# Fitting an antibody to a charged surface of Cas8b1/Cst1

How should a binder meet a surface where acidic and basic side chains lie close together? A charge that attracts one residue may repel its neighbour, and covering a charged group costs it some of its water. This site on the type I-B CRISPR-associated protein Cas8b1/Cst1 poses that problem to an antibody Fv.

Target sequence: MKEKYEGSCHCGKVRFEAELDPADALVCDCSICTKKGVVIGRLDEEDFTLLTPLEELTLYQFNKRIAKHYFCPVCGIHTFNRPRSAPERWVVNLRCLAGIDLAAIEPQQIHGSQLD

Starting antibody: VH: QVQLQQSDAELVKPGASVKISCKASGYTSTNNLAHWAKQKPEQGLEWIGYILFTDGFTKYNEKFKGKATLTADKSSSTAYMQLNSLTSEDSAVYFCKRNSNDHWGQGTTLTVSS VL: DIQMTQSPASLSVSVGETVTITCRASENIIRDLAWYQQKQGKSPQLLVYAASRLADGVPSRFSGSGSGTQYSLKINSLQSEDFGSYYCQHTYISSRTFGGGTRLEIK

Predicted structure:
Amino acid sequence: MKEKYEGSCHCGKVRFEAELDPADALVCDCSICTKKGVVIGRLDEEDFTLLTPLEELTLYQFNKRIAKHYFCPVCGIHTFNRPRSAPERWVVNLRCLAGIDLAAIEPQQIHGSQLD
Amino acid sequence: QVQLQQSDAELVKPGASVKISCKASGYTSTNNLAHWAKQKPEQGLEWIGYILFTDGFTKYNEKFKGKATLTADKSSSTAYMQLNSLTSEDSAVYFCKRNSNDHWGQGTTLTVSS
Amino acid sequence: DIQMTQSPASLSVSVGETVTITCRASENIIRDLAWYQQKQGKSPQLLVYAASRLADGVPSRFSGSGSGTQYSLKINSLQSEDFGSYYCQHTYISSRTFGGGTRLEIK
Repeated sequence: MKEKYEGSCHCGKVRFEAELDPADALVCDCSICTKKGVVIGRLDEEDFTLLTPLEELTLYQFNKRIAKHYFCPVCGIHTFNRPRSAPERWVVNLRCLAGIDLAAIEPQQIHGSQLD
Repeated sequence: QVQLQQSDAELVKPGASVKISCKASGYTSTNNLAHWAKQKPEQGLEWIGYILFTDGFTKYNEKFKGKATLTADKSSSTAYMQLNSLTSEDSAVYFCKRNSNDHWGQGTTLTVSS
Repeated sequence: DIQMTQSPASLSVSVGETVTITCRASENIIRDLAWYQQKQGKSPQLLVYAASRLADGVPSRFSGSGSGTQYSLKINSLQSEDFGSYYCQHTYISSRTFGGGTRLEIK
């Protein structure tokens, strides 16, 4: 069921809200997602509300610089990103969401490594 | 609910250009994206492309590269599509959809006639 | 780009019958699929998003299903207002292509 969740980094500096269904979770085998250890929630623009000014986050980009990966500048936690395949959408780190039972989630695997 | 208003129907000659608008008004707090689609009479829908208002990023269906140019004005919450070098094949209804809406706009009918 | 193959292209049915329309994606779209209804002379109206979730106000006789590359729209106990055209569209990547459409006509 699609529900609203509060999200944050570890130190609390980055705060956001995400409306999603955890049953739709993904994991990606590409190098950046593997190193993040991220469980991905996909959002459209209307499902994501950022409470911390975006310019206060650390931005990381590489290669063609289409994807935009955002990290807390204080604690270093990856919180969300603009994905390469759909830069108009958001991806959130489900590990950052309050009240989500990650042990109950069976994420679907996607194979971003086949494009690297 | 967001209200979508597309510009009025156009009758133009071959070789001309036209600019169609799509304005969103009312509740628009997350309305940063516009998609466009084409539908010829008695035919299906074709996705043309989209524009993201925040930075002007666009993506086009390959069939419409060179034909369509998408722009946006964030302050007026208006998306625009310019169609160039018009031919009779461009005669169609053009729909816009904003990300805050369940439905497409009312459509703008373009007639290209010699 | 992801190609969407929709079938049938047209279908003649009677009120009260059950209809199934299918949509096949050329690659896995992970349930990022929408269904639209379009009445003649009108704009497309959202019926289903995320493969199986009904848009607000859509009657429960409509249902969406599927995963991977295969998706279906089912209309149980067809009503006279259900005649028109139906389109699938993937919402997985930025290039949000449509299926070819299905015209649903009165028999």

All structures and binding changes here are computational predictions, not observations. Antibody residues carry HC (heavy chain) or LC (light chain), and unprefixed residues belong to the target. Numbering is sequential along each chain. Each mutant is built on and compared with the incumbent, the best design so far.

## The light-chain loops and their surroundings

Problem: Is the antibody predicted to bind worse after LC T91Y?

Solution: Yes, it is predicted to bind worse, and the starting design stays. In CDR-L3, the backbone of LC T91 hydrogen-bonds to target R89. Tyrosine packs against R89 instead, while HC N32 loses its bond to E45 and HC F57 leaves P87. The larger ring may shift the whole fit.

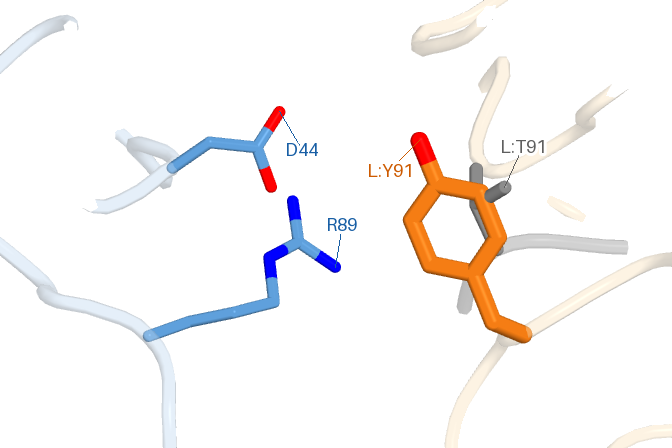
LC T91Y near target D44 and R89, with the old side chain gray, the new one orange and target residues blue. Throughout, dashed lines are the polar contacts of just the one model drawn; a bond that most other predictions lack is treated as absent in the text.

Problem: In what direction, if any, would LC R31L with LC R53Y move binding?

Solution: Sharply downward in the prediction, so both are dropped. LC R31 in CDR-L1 forms a salt bridge with target D24, and LC R53 in CDR-L2 pairs with D21 and D24. Removing both charges plausibly leaves this acidic patch unmatched, but the mutant cannot be placed reliably on the target.

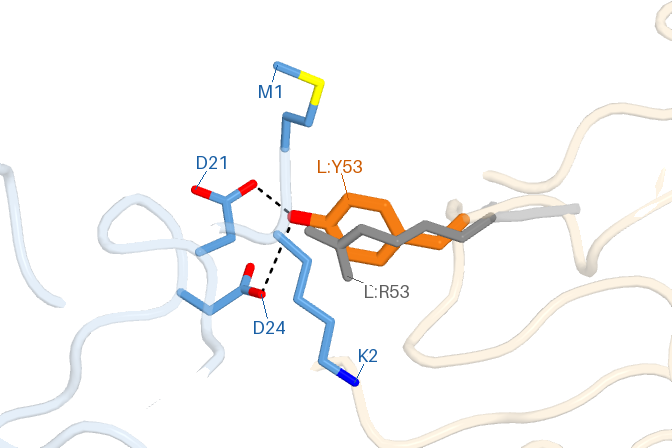
LC R53Y near target M1, K2, D21 and D24.

Problem: Which way does affinity move with LC R53P and LC S94A?

Solution: Predicted affinity falls steeply, and neither is kept. Proline removes the charge facing D21 and D24. Alanine removes the hydroxyl of LC S94, a CDR-L3 residue that hydrogen-bonds to S85 and E88. No dependable complex emerges, and the effects cannot be separated.

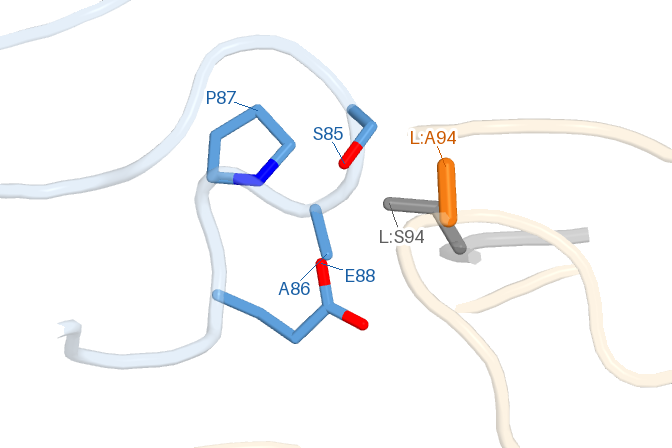
LC S94A, laid onto the earlier design's pose, beside target S85, A86, P87 and E88.

Problem: Do HC T30L and LC Y92D make a worse binder than the incumbent?

Solution: Yes, a far worse one by prediction, so both are discarded. HC T30 in CDR-H1 only grazes E45, and LC Y92 in CDR-L3 brushes R42, A86, R89 and I110. Such light contacts do not explain the loss, and the mutant's placement is uncertain.

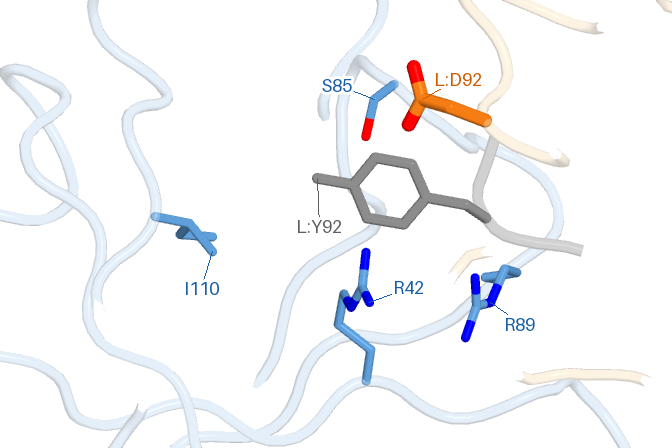
LC Y92D near target R42, S85, R89 and I110.

## CDR-H2, CDR-L2 and CDR-H3

Problem: In what direction, if any, would HC D55E with LC R53N move binding?

Solution: Upward in the model, and this mutant becomes the incumbent. HC D55 in CDR-H2 pairs with K68, and the longer glutamate reaches R82 as well. LC N53 gives up the bridges to D21 and D24 and finds no steady partner. Elsewhere, LC I30 gains packing against Q108 and HC L52 leaves E88. Glutamate's reach may help, though neither mutation is tested alone. The LC R53 bridges are evidently dispensable in this combination.

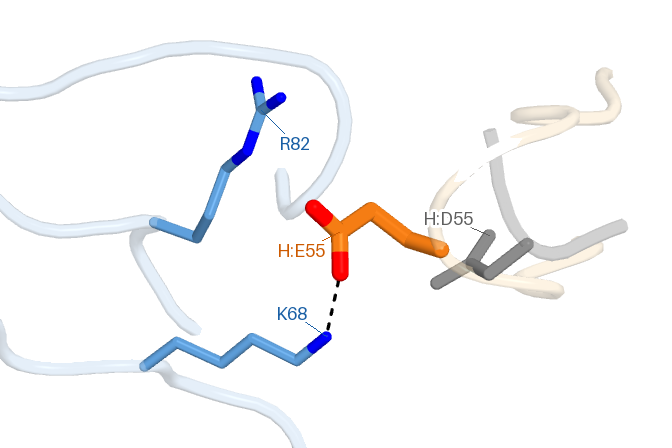
HC D55E beside target K68 and R82.

Problem: Which way does affinity move with HC N101R?

Solution: Predicted affinity rises, and the mutation is carried forward. HC N101 in CDR-H3 has no lasting contact. Arginine reaches the target's acidic helix, forming a salt bridge with D47 while packing against E46 and making a backbone hydrogen bond to it. HC S100 also bonds to E46, HC N31 meets R82 and HC L52 meets P87. Matching the helix's charge appears to outweigh the nearby positive K2 and the loss of the HC E55 bridge to R82 and HC Y50 packing against E88.

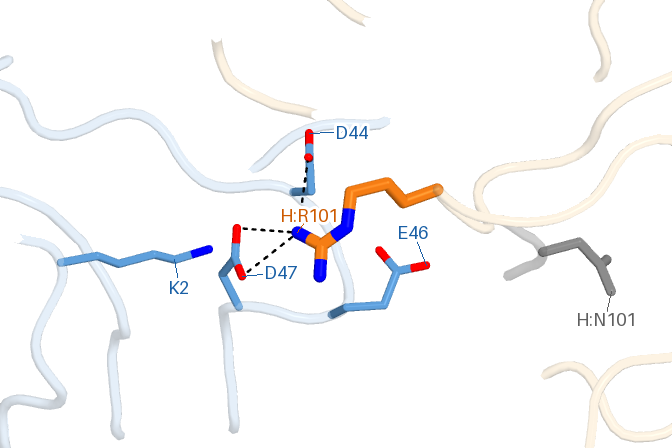
HC N101R near target K2, D44, E46 and D47, with the old binder laid onto the new pose.

Problem: Is the antibody a worse binder after HC Y50F?

Solution: No, predicted binding is about the same, and the incumbent stays. This CDR-H2 tyrosine only brushes P87, whereas phenylalanine rests against E88. Packing of HC N31 with R82 and LC I30 with Q108 is lost. The hydroxyl seems to matter little in this design.

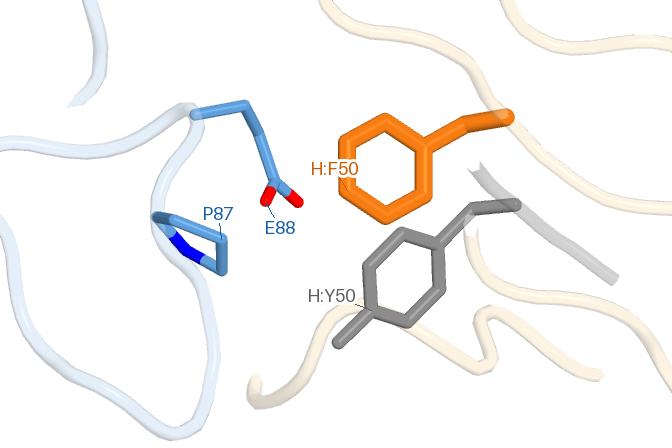
HC Y50F beside target P87 and E88.

## Around target R42 and the acidic helix

Problem: In what direction, if any, would LC D32Q move binding?

Solution: Far downward by prediction, so aspartate stays. LC D32 in CDR-L1 forms salt bridges with R42 and R89, while neutral glutamine offers only a hydrogen bond to R89. The heavy chain gains contacts with E45 and E88 but loses packing at I66, R82 and P87. This single mutation suggests that the target's arginines need a negative partner.

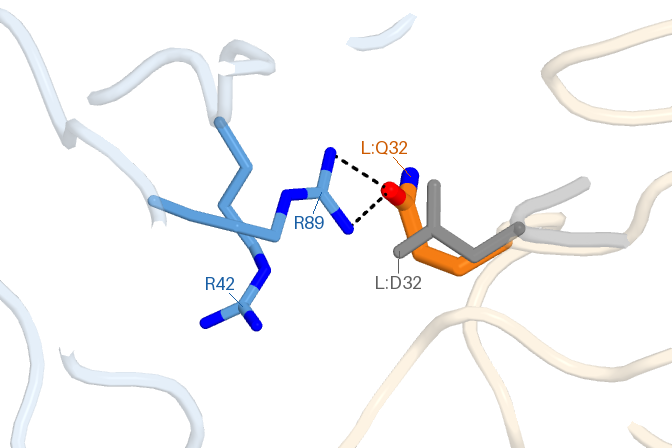
LC D32Q beside target R42 and R89.

Problem: Which way does affinity move with HC N99Y?

Solution: Nowhere to speak of in the model, and the mutation is not kept. HC N99 in CDR-H3 skims E45 and E46. Tyrosine packs against E45 and HC Y50 settles against P87, but HC N31 loses its packing with R82. These changes may cancel.

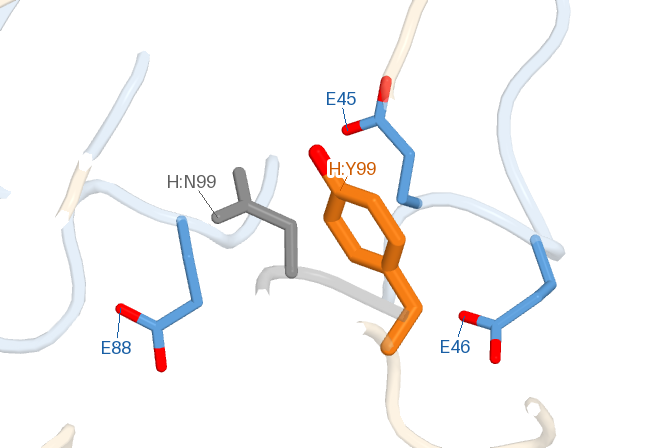
HC N99Y near target E45, E46 and E88.

Problem: Do HC L33I and LC I30V make a worse binder than the incumbent?

Solution: No, the mutant is predicted to bind better and takes its place. In CDR-H1, isoleucine packs against E88 as leucine does. In CDR-L1, valine retains the packing with L26 and R42 and the backbone bond to R42, but lets go of Q108. LC S94 also loses a bond to the S85 backbone. The contacts do not explain the gain, which could reflect a subtly better shape at either position.

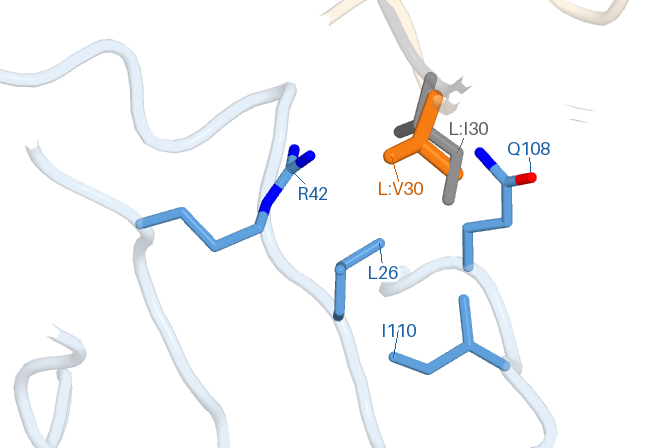
LC I30V near target L26, R42, Q108 and I110.

Problem: In what direction, if any, would HC S100A with LC N28S move binding?

Solution: Downward in the prediction, so neither is kept. HC S100 in CDR-H3 hydrogen-bonds to E46, whereas alanine merely grazes D44 and E88. In CDR-L1, serine preserves the asparagine's hydrogen bond to Q108. The missing HC hydroxyl is a plausible cause, though this pair does not isolate it.

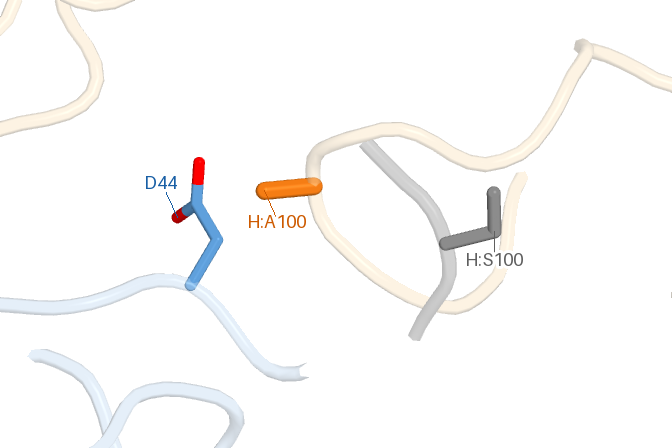
HC S100A near target D44, with the old binder laid onto the new pose.

## CDR-H1 and CDR-L3

Problem: Which way does affinity move with HC S29I and LC I93L?

Solution: Computed affinity falls, and the incumbent stands. Isoleucine in CDR-H1 loses the serine's hydrogen bond to E45, although HC T30 picks one up. Leucine in CDR-L3 keeps the packing with S85 and adds L115. Hydrogen bonds from HC N31 to K68 and HC H35 to E88 disappear, perhaps costing more than the added packing returns.

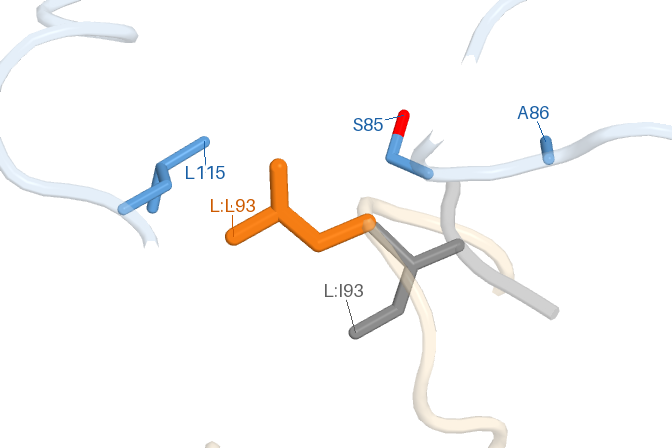
LC I93L near target S85, A86 and L115.

Problem: Is the antibody worse than the incumbent when LC I93L comes with HC Y27W instead?

Solution: Yes, predicted binding is worse, and both are dropped. Neither aromatic residue at HC position 27 in CDR-H1 makes steady target contact. LC L93 again adds L115, but HC T30 loses its bond to R82, and HC N31 loses K68 and R82. Suspicion falls on the shared leucine, although each accompanying mutation could itself disturb CDR-H1.

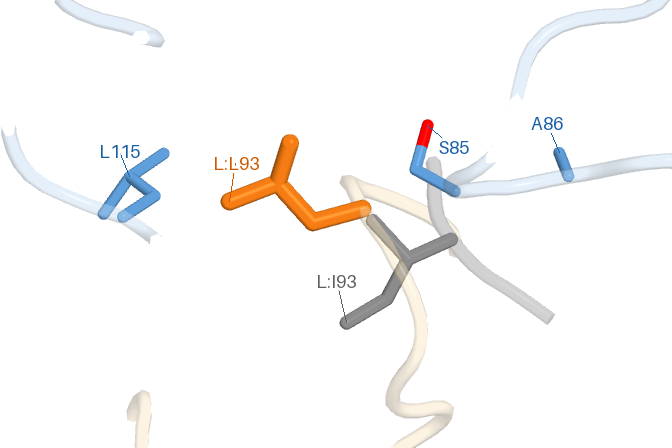
LC I93L in this mutant, beside target S85, A86 and L115.

## The charged surface across both chains

Problem: In what direction, if any, would HC S100R move binding?

Solution: Downward in the model, so serine stays. Arginine trades the hydrogen bond to E46 for packing and a salt bridge with D44, which brings it close to positive R89. Bonds from HC N31 to K68 and HC H35 to E88 vanish, as does LC V30 packing with L26. Repulsion may contribute, but alanine and arginine both forfeit the E46 bond, suggesting that a small hydrogen-bonding side chain suits this spot.

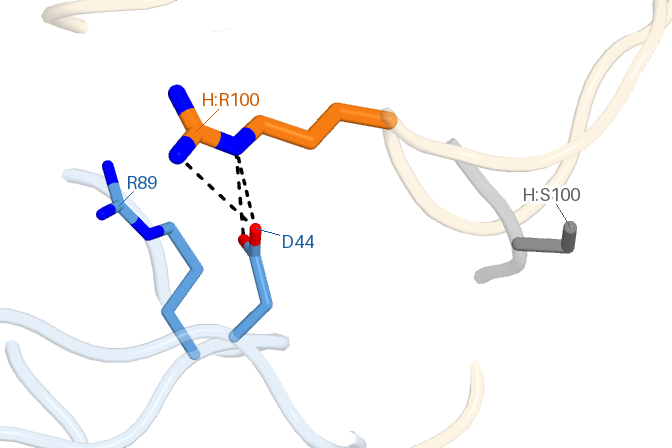
HC S100R near target D44 and R89, with the old binder laid onto the new pose.

Problem: Which way does affinity move with HC K59H and LC D32W?

Solution: Predicted affinity drops greatly, and neither is kept. Histidine in CDR-H2 loses only the lysine's faint contact with D116. Tryptophan spreads over R42, L43, D44 and R89 but sacrifices the aspartate's salt bridges. LC Y92 and LC S94 gain contacts, while CDR-H1 loses contacts with K68 and R82. Read alongside LC D32Q, this suggests that packing cannot replace the negative charge.

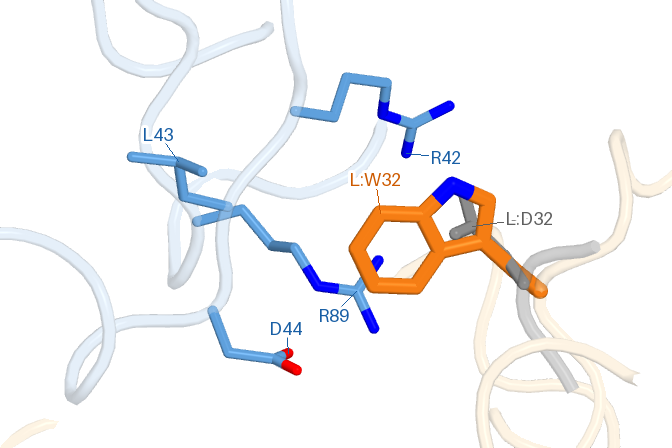
LC D32W beside target R42, L43, D44 and R89.

Problem: Is the antibody a worse binder after HC I33K and LC V30D?

Solution: Yes, it is predicted to be far worse, and the incumbent remains. HC I33 lies against E88, and LC V30 against L26 and R42. The new charges look complementary to E88 and R42, yet no reliable bound arrangement results. One or both positions may need a nonpolar side chain to fit against the carbon portions of those residues.

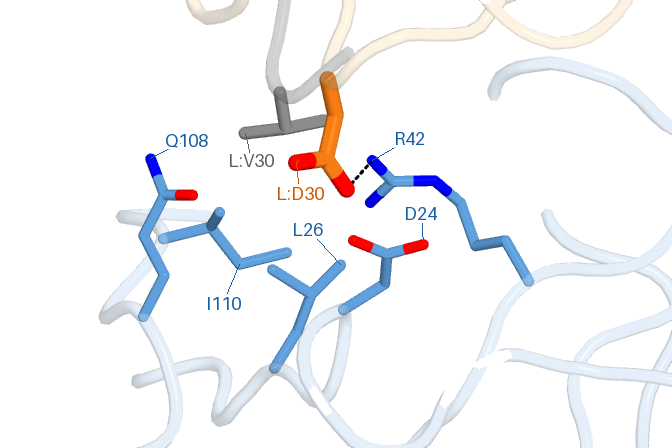
LC V30D near target D24, L26, R42, Q108 and I110.

Problem: In what direction, if any, would HC N31Q move binding?

Solution: In neither direction: predicted binding stays about level, and asparagine is retained. Both CDR-H1 amides hydrogen-bond to K68 and the P87 backbone and pack against R82. Glutamine adds packing with P87 to no clear benefit, so the shared amide may matter more than length.

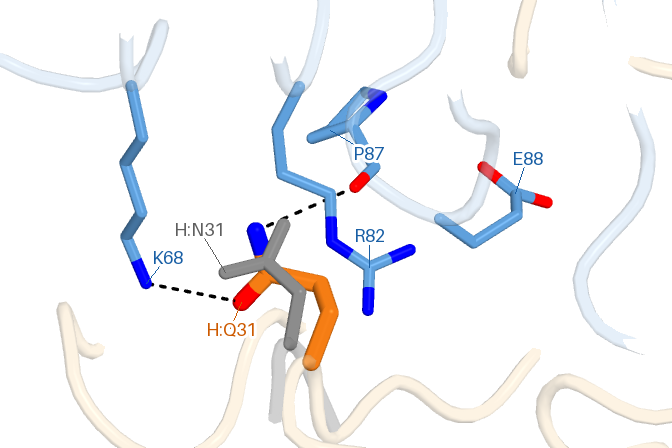
HC N31Q near target K68, R82, P87 and E88.

## The whole interface

The best design carries HC L33I, HC D55E, HC N101R, LC I30V and LC R53N. It is predicted to bind far better than the start, with a confidently modelled interface.

Final antibody: VH: QVQLQQSDAELVKPGASVKISCKASGYTSTNNIAHWAKQKPEQGLEWIGYILFTEGFTKYNEKFKGKATLTADKSSSTAYMQLNSLTSEDSAVYFCKRNSRDHWGQGTTLTVSS VL: DIQMTQSPASLSVSVGETVTITCRASENIVRDLAWYQQKQGKSPQLLVYAASNLADGVPSRFSGSGSGTQYSLKINSLQSEDFGSYYCQHTYISSRTFGGGTRLEIK

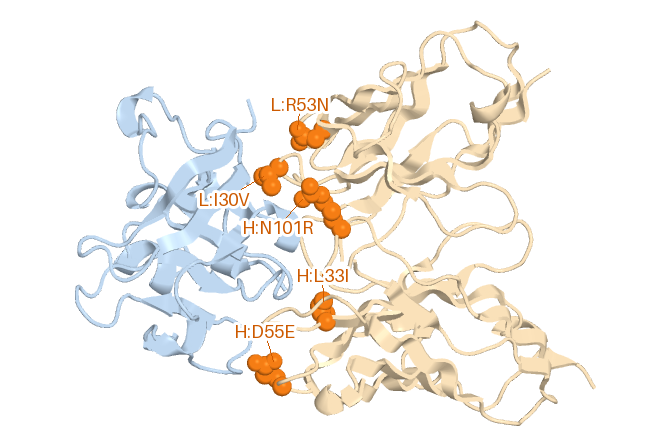
The final complex, with the target pale blue, the binder pale orange and side chains that differ from the start as orange spheres.

The predictions favor precisely placed charges. The clearest cases are aspartate at LC 32, facing R42 and R89, and arginine at HC 101, facing D44 and D47. The best design also pairs HC E55 with K68, LC R31 with D24 and LC R96 with E88.

Around these charges, the predictions favor branched nonpolar residues at HC 33 and LC 30, serine at HC 100 for E46, and an amide at HC 31. Either tyrosine or phenylalanine serves at HC 50. They disfavor neutralizing LC 32, putting a bulky ring at LC 91 or arginine at HC 100, and charging HC 33 and LC 30 together. On this surface, a new contact should be weighed against the hydrogen bonds and salt bridges it displaces.